# Tuning a minibinder against a bacterial acetyl esterase/lipase

Our target is a bacterial acetyl esterase/lipase: MAKAEKNALYDMGGKIAASLASNPNMGLDSLRLLLEDLQSLSAEPTDVTYEEVDAGGIHAIWARPTGAAKDRVIVYTHGGGFVTNSAASHRKVAAHLAKQAGVLALVIDYRLAPENPFPAQIEDAIKVHEWLRKQGFKPEATAHAGDSAGGNLALSSALKMRELKMPLPAAIVTFSPWLDMESNGKSFQTNAESDVFIRRETSVMMAGLYVGSASRTNPLANPLHADLKGLPPLFVAVGDAEVLEDDARQIVEKARAAGVDATLEFGPGQQHVYPFMAGRSRAADTTLANAGKWLRRQLKVG

Our starting minibinder is: SWMKRYAYFPVLLEVLQEEGVPKEQIRQAVRILLNVPAEDHPELFARLRSIGIPEEAIRKLAERFERI

Every structure and binding change we discuss is predicted by computation rather than measured.

## Round 1

Variant Arg31Lys/Asn35Leu shows a large predicted loss in affinity against the starting design, our baseline. Both swaps sit on binder helix 2, where Arg31 forms salt bridges with target Asp29 and Glu115, and Asn35 hydrogen-bonds to the backbone of target Leu28 and Asp29. Lysine keeps the charge, but leucine's side chain cannot make those hydrogen bonds. We might suspect position 35, though the variant has no reliable bound structure to check.

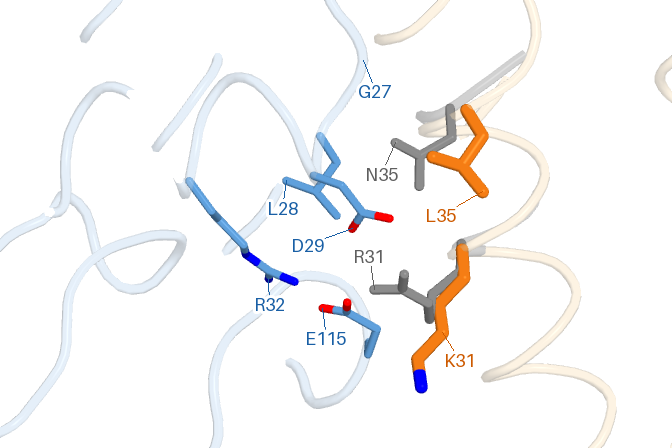
Arg31Lys/Asn35Leu laid onto the earlier pose, with old side chains gray, new ones orange, and target residues including Leu28, Asp29 and Glu115 blue. The close-ups each come from a single predicted structure, whose polar contacts are dashed; the text follows the consensus of the predictions, so the two can differ.

## Round 2

The Trp2Met/Arg5Met/Arg31Tyr change is predicted to hurt binding badly, so we keep the baseline. On binder helix 1, Trp2 and Arg5 both hydrogen-bond to the backbone of target Met26, and the tryptophan lies against target Gly27, Leu28 and Met205. Methionine offers neither a side-chain donor nor a ring, while tyrosine gives up the charge at binder position 31. No convincing complex emerges, and we cannot separate the effects.

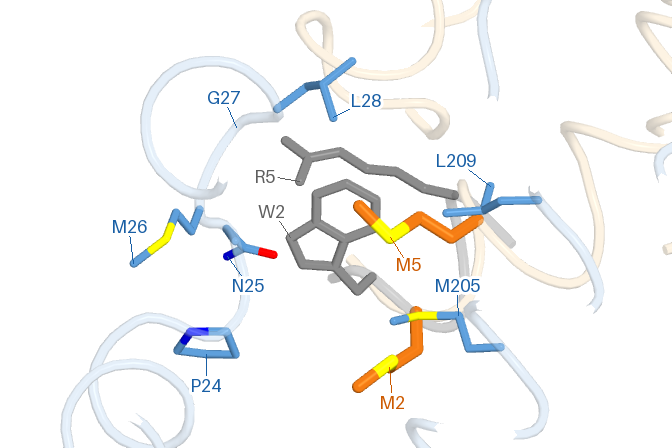
Trp2Met/Arg5Met beside target Met26, Gly27, Leu28 and Met205.

## Round 3

Once we make Phe9Tyr, binding is expected to increase, and this becomes our baseline. Either ring on binder helix 1 rests against target Pro114 and Leu209. The gains appear elsewhere: binder Trp2 reaches target Leu20, and binder Leu13 and Gln17 meet target Ser213. Perhaps the added hydroxyl lets the helix settle differently while preserving its aromatic packing.

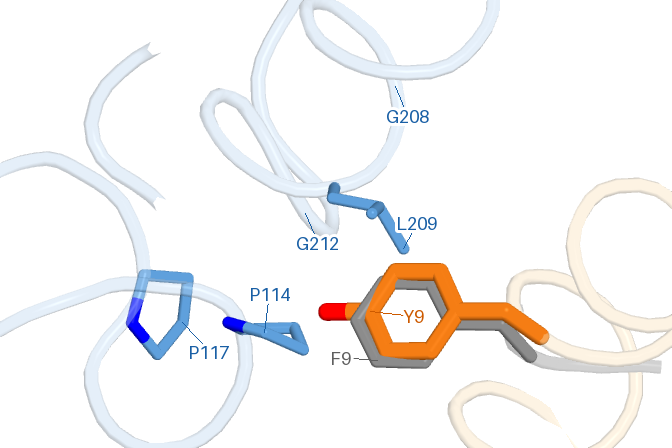
Phe9Tyr among target Pro114, Gly208, Leu209 and Gly212.

## Round 4

Following Leu34Arg, the binder is predicted to bind far more weakly, and the baseline stands. Leu34, on binder helix 2, nestles against target Leu28 and Pro114 and shares a backbone hydrogen bond with that leucine. With arginine, the binder's placement becomes uncertain. The likely problem is burying a charge against a nonpolar patch.

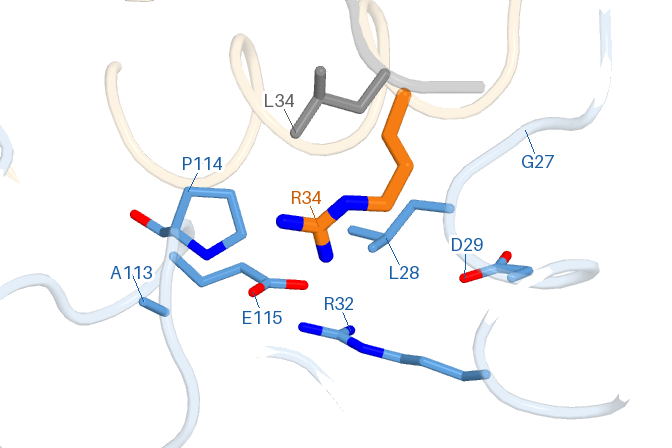
Leu34Arg laid onto the earlier pose, near target Leu28, Arg32 and Pro114.

## Round 5

Carrying Arg27Ser/Arg31Tyr, the binder improves in predicted binding, so both swaps enter the baseline. Notice that each arginine on binder helix 2 has a positive neighbour on the target: Arg111 for position 27, Arg32 for position 31.

Binder Ser27 keeps a hydrogen bond to the backbone of target Glu115 but loses one to Asn116. Binder Tyr31 trades the salt bridges for a hydrogen bond to target Asp29 and packing against Asp29 and Glu115. Relief of charge repulsion may outweigh the losses, though we cannot credit either swap alone.

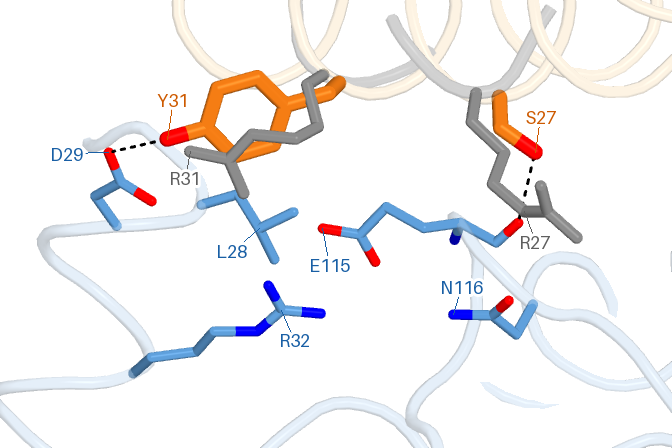
Arg27Ser/Arg31Tyr facing target Asp29, Arg32, Glu115 and Asn116.

## Round 6

Introducing Leu34Lys is expected to lower binding sharply, so leucine stays. As with arginine, we get no dependable bound arrangement. Lysine has a long hydrocarbon stem, but its charged tip probably pays too much to shed water beside target Leu28 and Pro114.

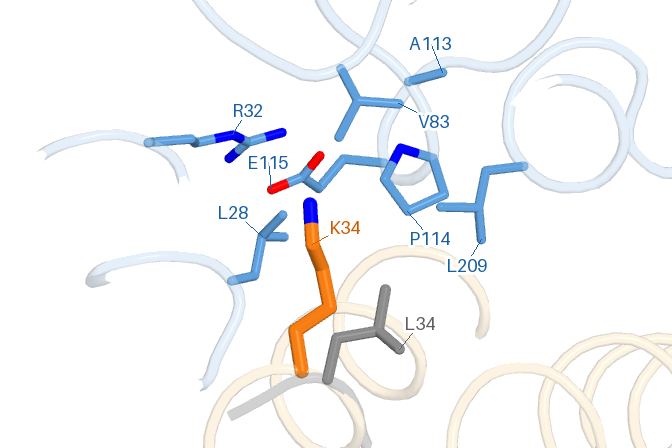
Leu34Lys laid onto the earlier pose, near target Leu28, Pro114 and Leu209.

## Round 7

Variant Arg5Gln shows a computed gain in affinity and becomes the baseline. Binder Arg5 now hydrogen-bonds to the backbone of target Asn25 and Met26; the shorter, neutral glutamine keeps only the Asn25 bond. Meanwhile, target Pro24 exchanges its contacts with binder Trp2 for backbone hydrogen bonds with binder Met3 and Lys4. The benefit may come from this reseating of the helix tip.

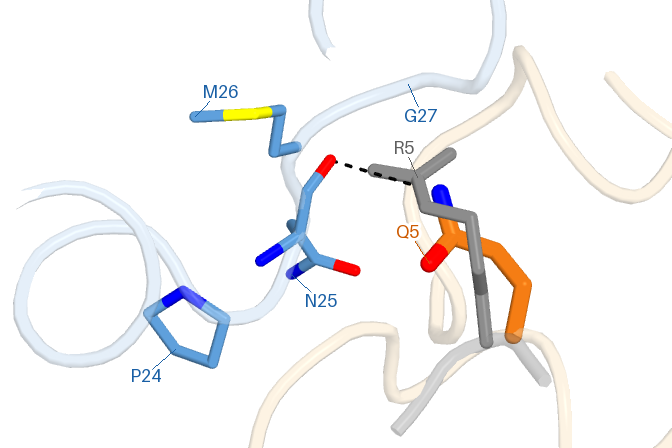
Arg5Gln alongside target Pro24, Asn25, Met26 and Gly27.

## Round 8

The Leu34Phe change is roughly neutral for predicted binding, so the baseline keeps leucine. Phenylalanine preserves the contacts with target Leu28 and Pro114 and extends to Leu209. Elsewhere, binder Trp2 and Tyr6 gain hydrogen bonds, while binder Met3 and Lys4 lose theirs to target Pro24. A larger hydrophobic residue seems to fit, with gains and losses perhaps cancelling.

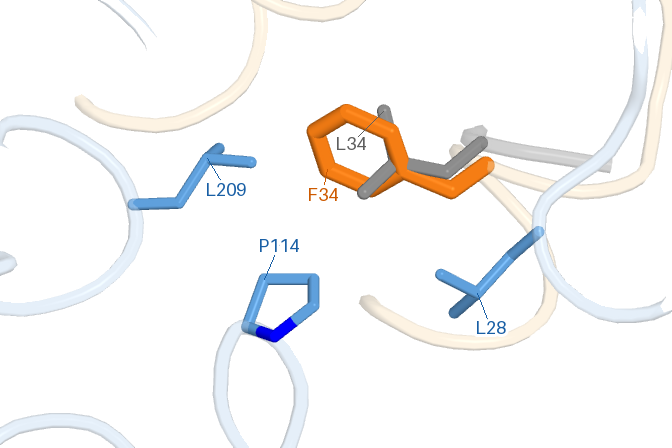
Leu34Phe with target Leu28, Pro114 and Leu209.

## Round 9

With Tyr6Trp/Tyr9Trp/Ala38His, binding is expected to decrease, and the baseline holds. On binder helix 1, Trp6 picks up target Leu28 and Leu31 but leaves Gly208, while binder Trp9 gains that glycine and leaves target Pro114. In a binder loop, His38 only grazes target Asn25, where alanine makes a backbone hydrogen bond. The bulkier rings may fit less well, or the loop swap may be responsible.

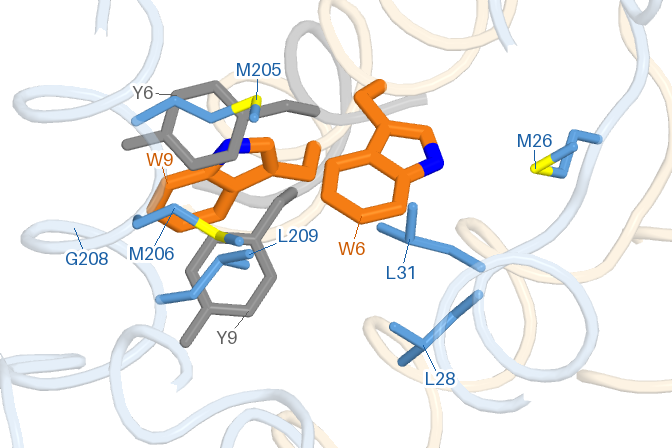
Tyr6Trp/Tyr9Trp among target Leu28, Leu31, Met205, Gly208 and Leu209.

## Round 10

Following Gln17Arg/Leu34Gln, modelled binding is far weaker, and we keep neither swap. In the baseline, Gln17 on binder helix 1 hydrogen-bonds to target Ser213; the variant cannot be placed well enough to compare. Glutamine at binder position 34 would put a polar amide against target Leu28 and Pro114. That patch may reject even uncharged polar groups, although the new arginine could contribute too.

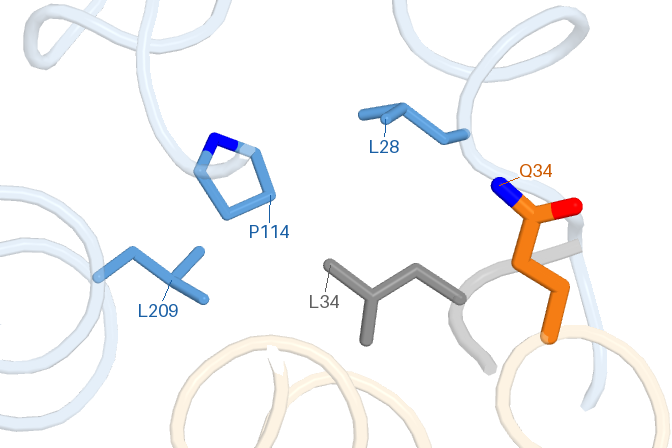
Leu34Gln beside target Leu28, Pro114 and Leu209.

## Round 11

Carrying Tyr31Ala/Ala38Asp, the binder is severely impaired in predicted binding, leaving the baseline unchanged. Binder Ala31 still touches target Glu115 but loses both the packing and the hydrogen bond with Asp29. Binder Asp38 has no lasting target contact, so the bond to target Asn25 goes too. Either loss could loosen the grip on this stretch of the target.

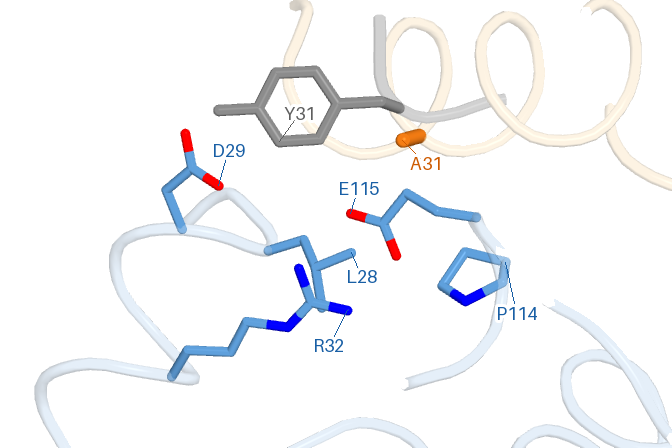
Tyr31Ala near target Leu28, Asp29 and Glu115.

## Round 12

Introducing Asn35Trp is predicted to lower binding greatly, so asparagine stays. Its small amide on binder helix 2 bonds to the backbone of target Leu28 and Asp29, where a loop gives way to a helix. A bulky indole probably cannot reproduce that geometry, and no trustworthy complex results. This single swap supports our suspicion from round 1.

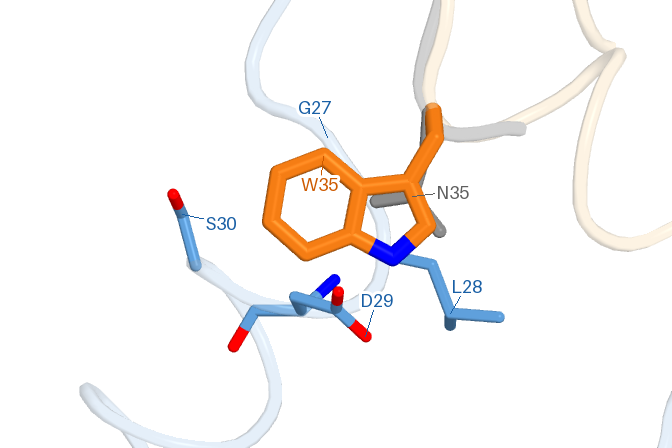
Asn35Trp laid onto the earlier pose, beside target Gly27, Leu28, Asp29 and Ser30.

## Round 13

Variant Ser27Asp/Asn35Met shows a large computed loss in affinity, and we stay with the baseline. Here the binder docks differently. Its Asp27 leaves target Glu115 and bonds to the backbone of target Leu28 and Asp29, close to the latter's negative charge. Binder Met35, lacking the amide that holds that site in the baseline, merely brushes target Met205. Losing the amide, or placing an acid beside target Glu115, could drive the move.

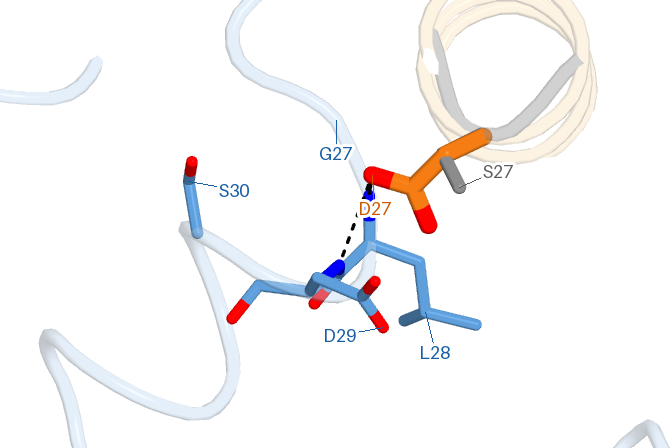
Ser27Asp with the old binder laid onto the new pose, near target Gly27, Leu28, Asp29 and Ser30.

## Round 14

The Gln5Arg/Leu34Phe/Glu66Arg change helps predicted binding and becomes the baseline. Binder Arg5 returns, bonding to the backbone of target Met26 in place of Asn25, and binder Phe34 again adds target Leu209. Binder Ser1 and Trp2 gain hydrogen bonds as Met3 and Lys4 lose theirs. Position 66, on binder helix 4, makes no persistent target contact with either charge.

Remember, though, that phenylalanine alone is neutral in round 8, and glutamine beats arginine in round 7. The contacts do not explain why this combination wins.

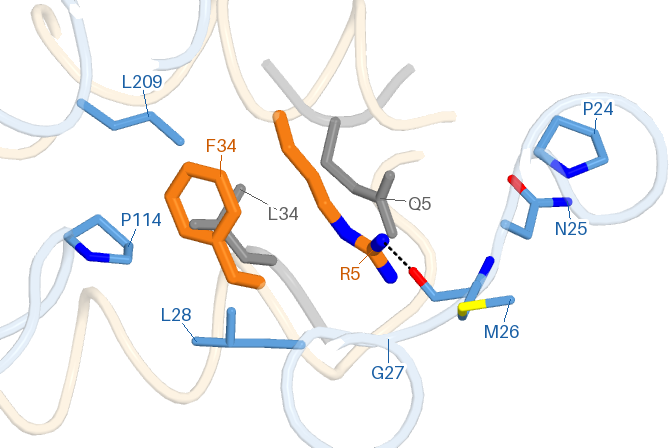
Gln5Arg/Leu34Phe with target Asn25, Met26, Leu28, Pro114 and Leu209.

## What this target wants

Our best design comes from round 14 and is predicted to bind far better than the start. It carries Phe9Tyr/Arg27Ser/Arg31Tyr/Leu34Phe/Glu66Arg.

Here is its sequence: SWMKRYAYYPVLLEVLQEEGVPKEQISQAVYILFNVPAEDHPELFARLRSIGIPEEAIRKLAERFRRI

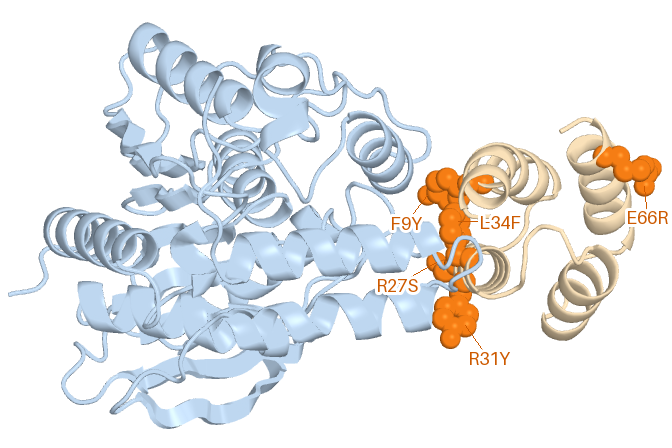
The whole final complex, with the target pale blue, the binder pale orange, and side chains that differ from the start as orange spheres.

So what do the predictions favor? On binder helix 2, they favor leucine or phenylalanine at position 34, covering target Leu28 and Pro114, and asparagine at 35, bonding to the target backbone. They also prefer the neutral pair Ser27 and Tyr31 to arginines, perhaps because the target's acidic residues here have positive neighbours.

On binder helix 1, they favor an aromatic face. Binder Trp2 and Tyr6 cover target Met205, though neither is tested alone. Binder Tyr9 rests on target Pro114 and Leu209 and, in the final complex, hydrogen-bonds to their backbones. Binder position 5 suits a hydrogen-bond donor, glutamine or arginine depending on context.

Above all, the predictions warn against positive charge at binder position 34 and against replacing Asn35 with a hydrophobic residue. More tentatively, since these swaps come in groups, they discourage glutamine at 34, alanine at 31, tryptophans at 6 and 9, and replacing Trp2 or Ala38.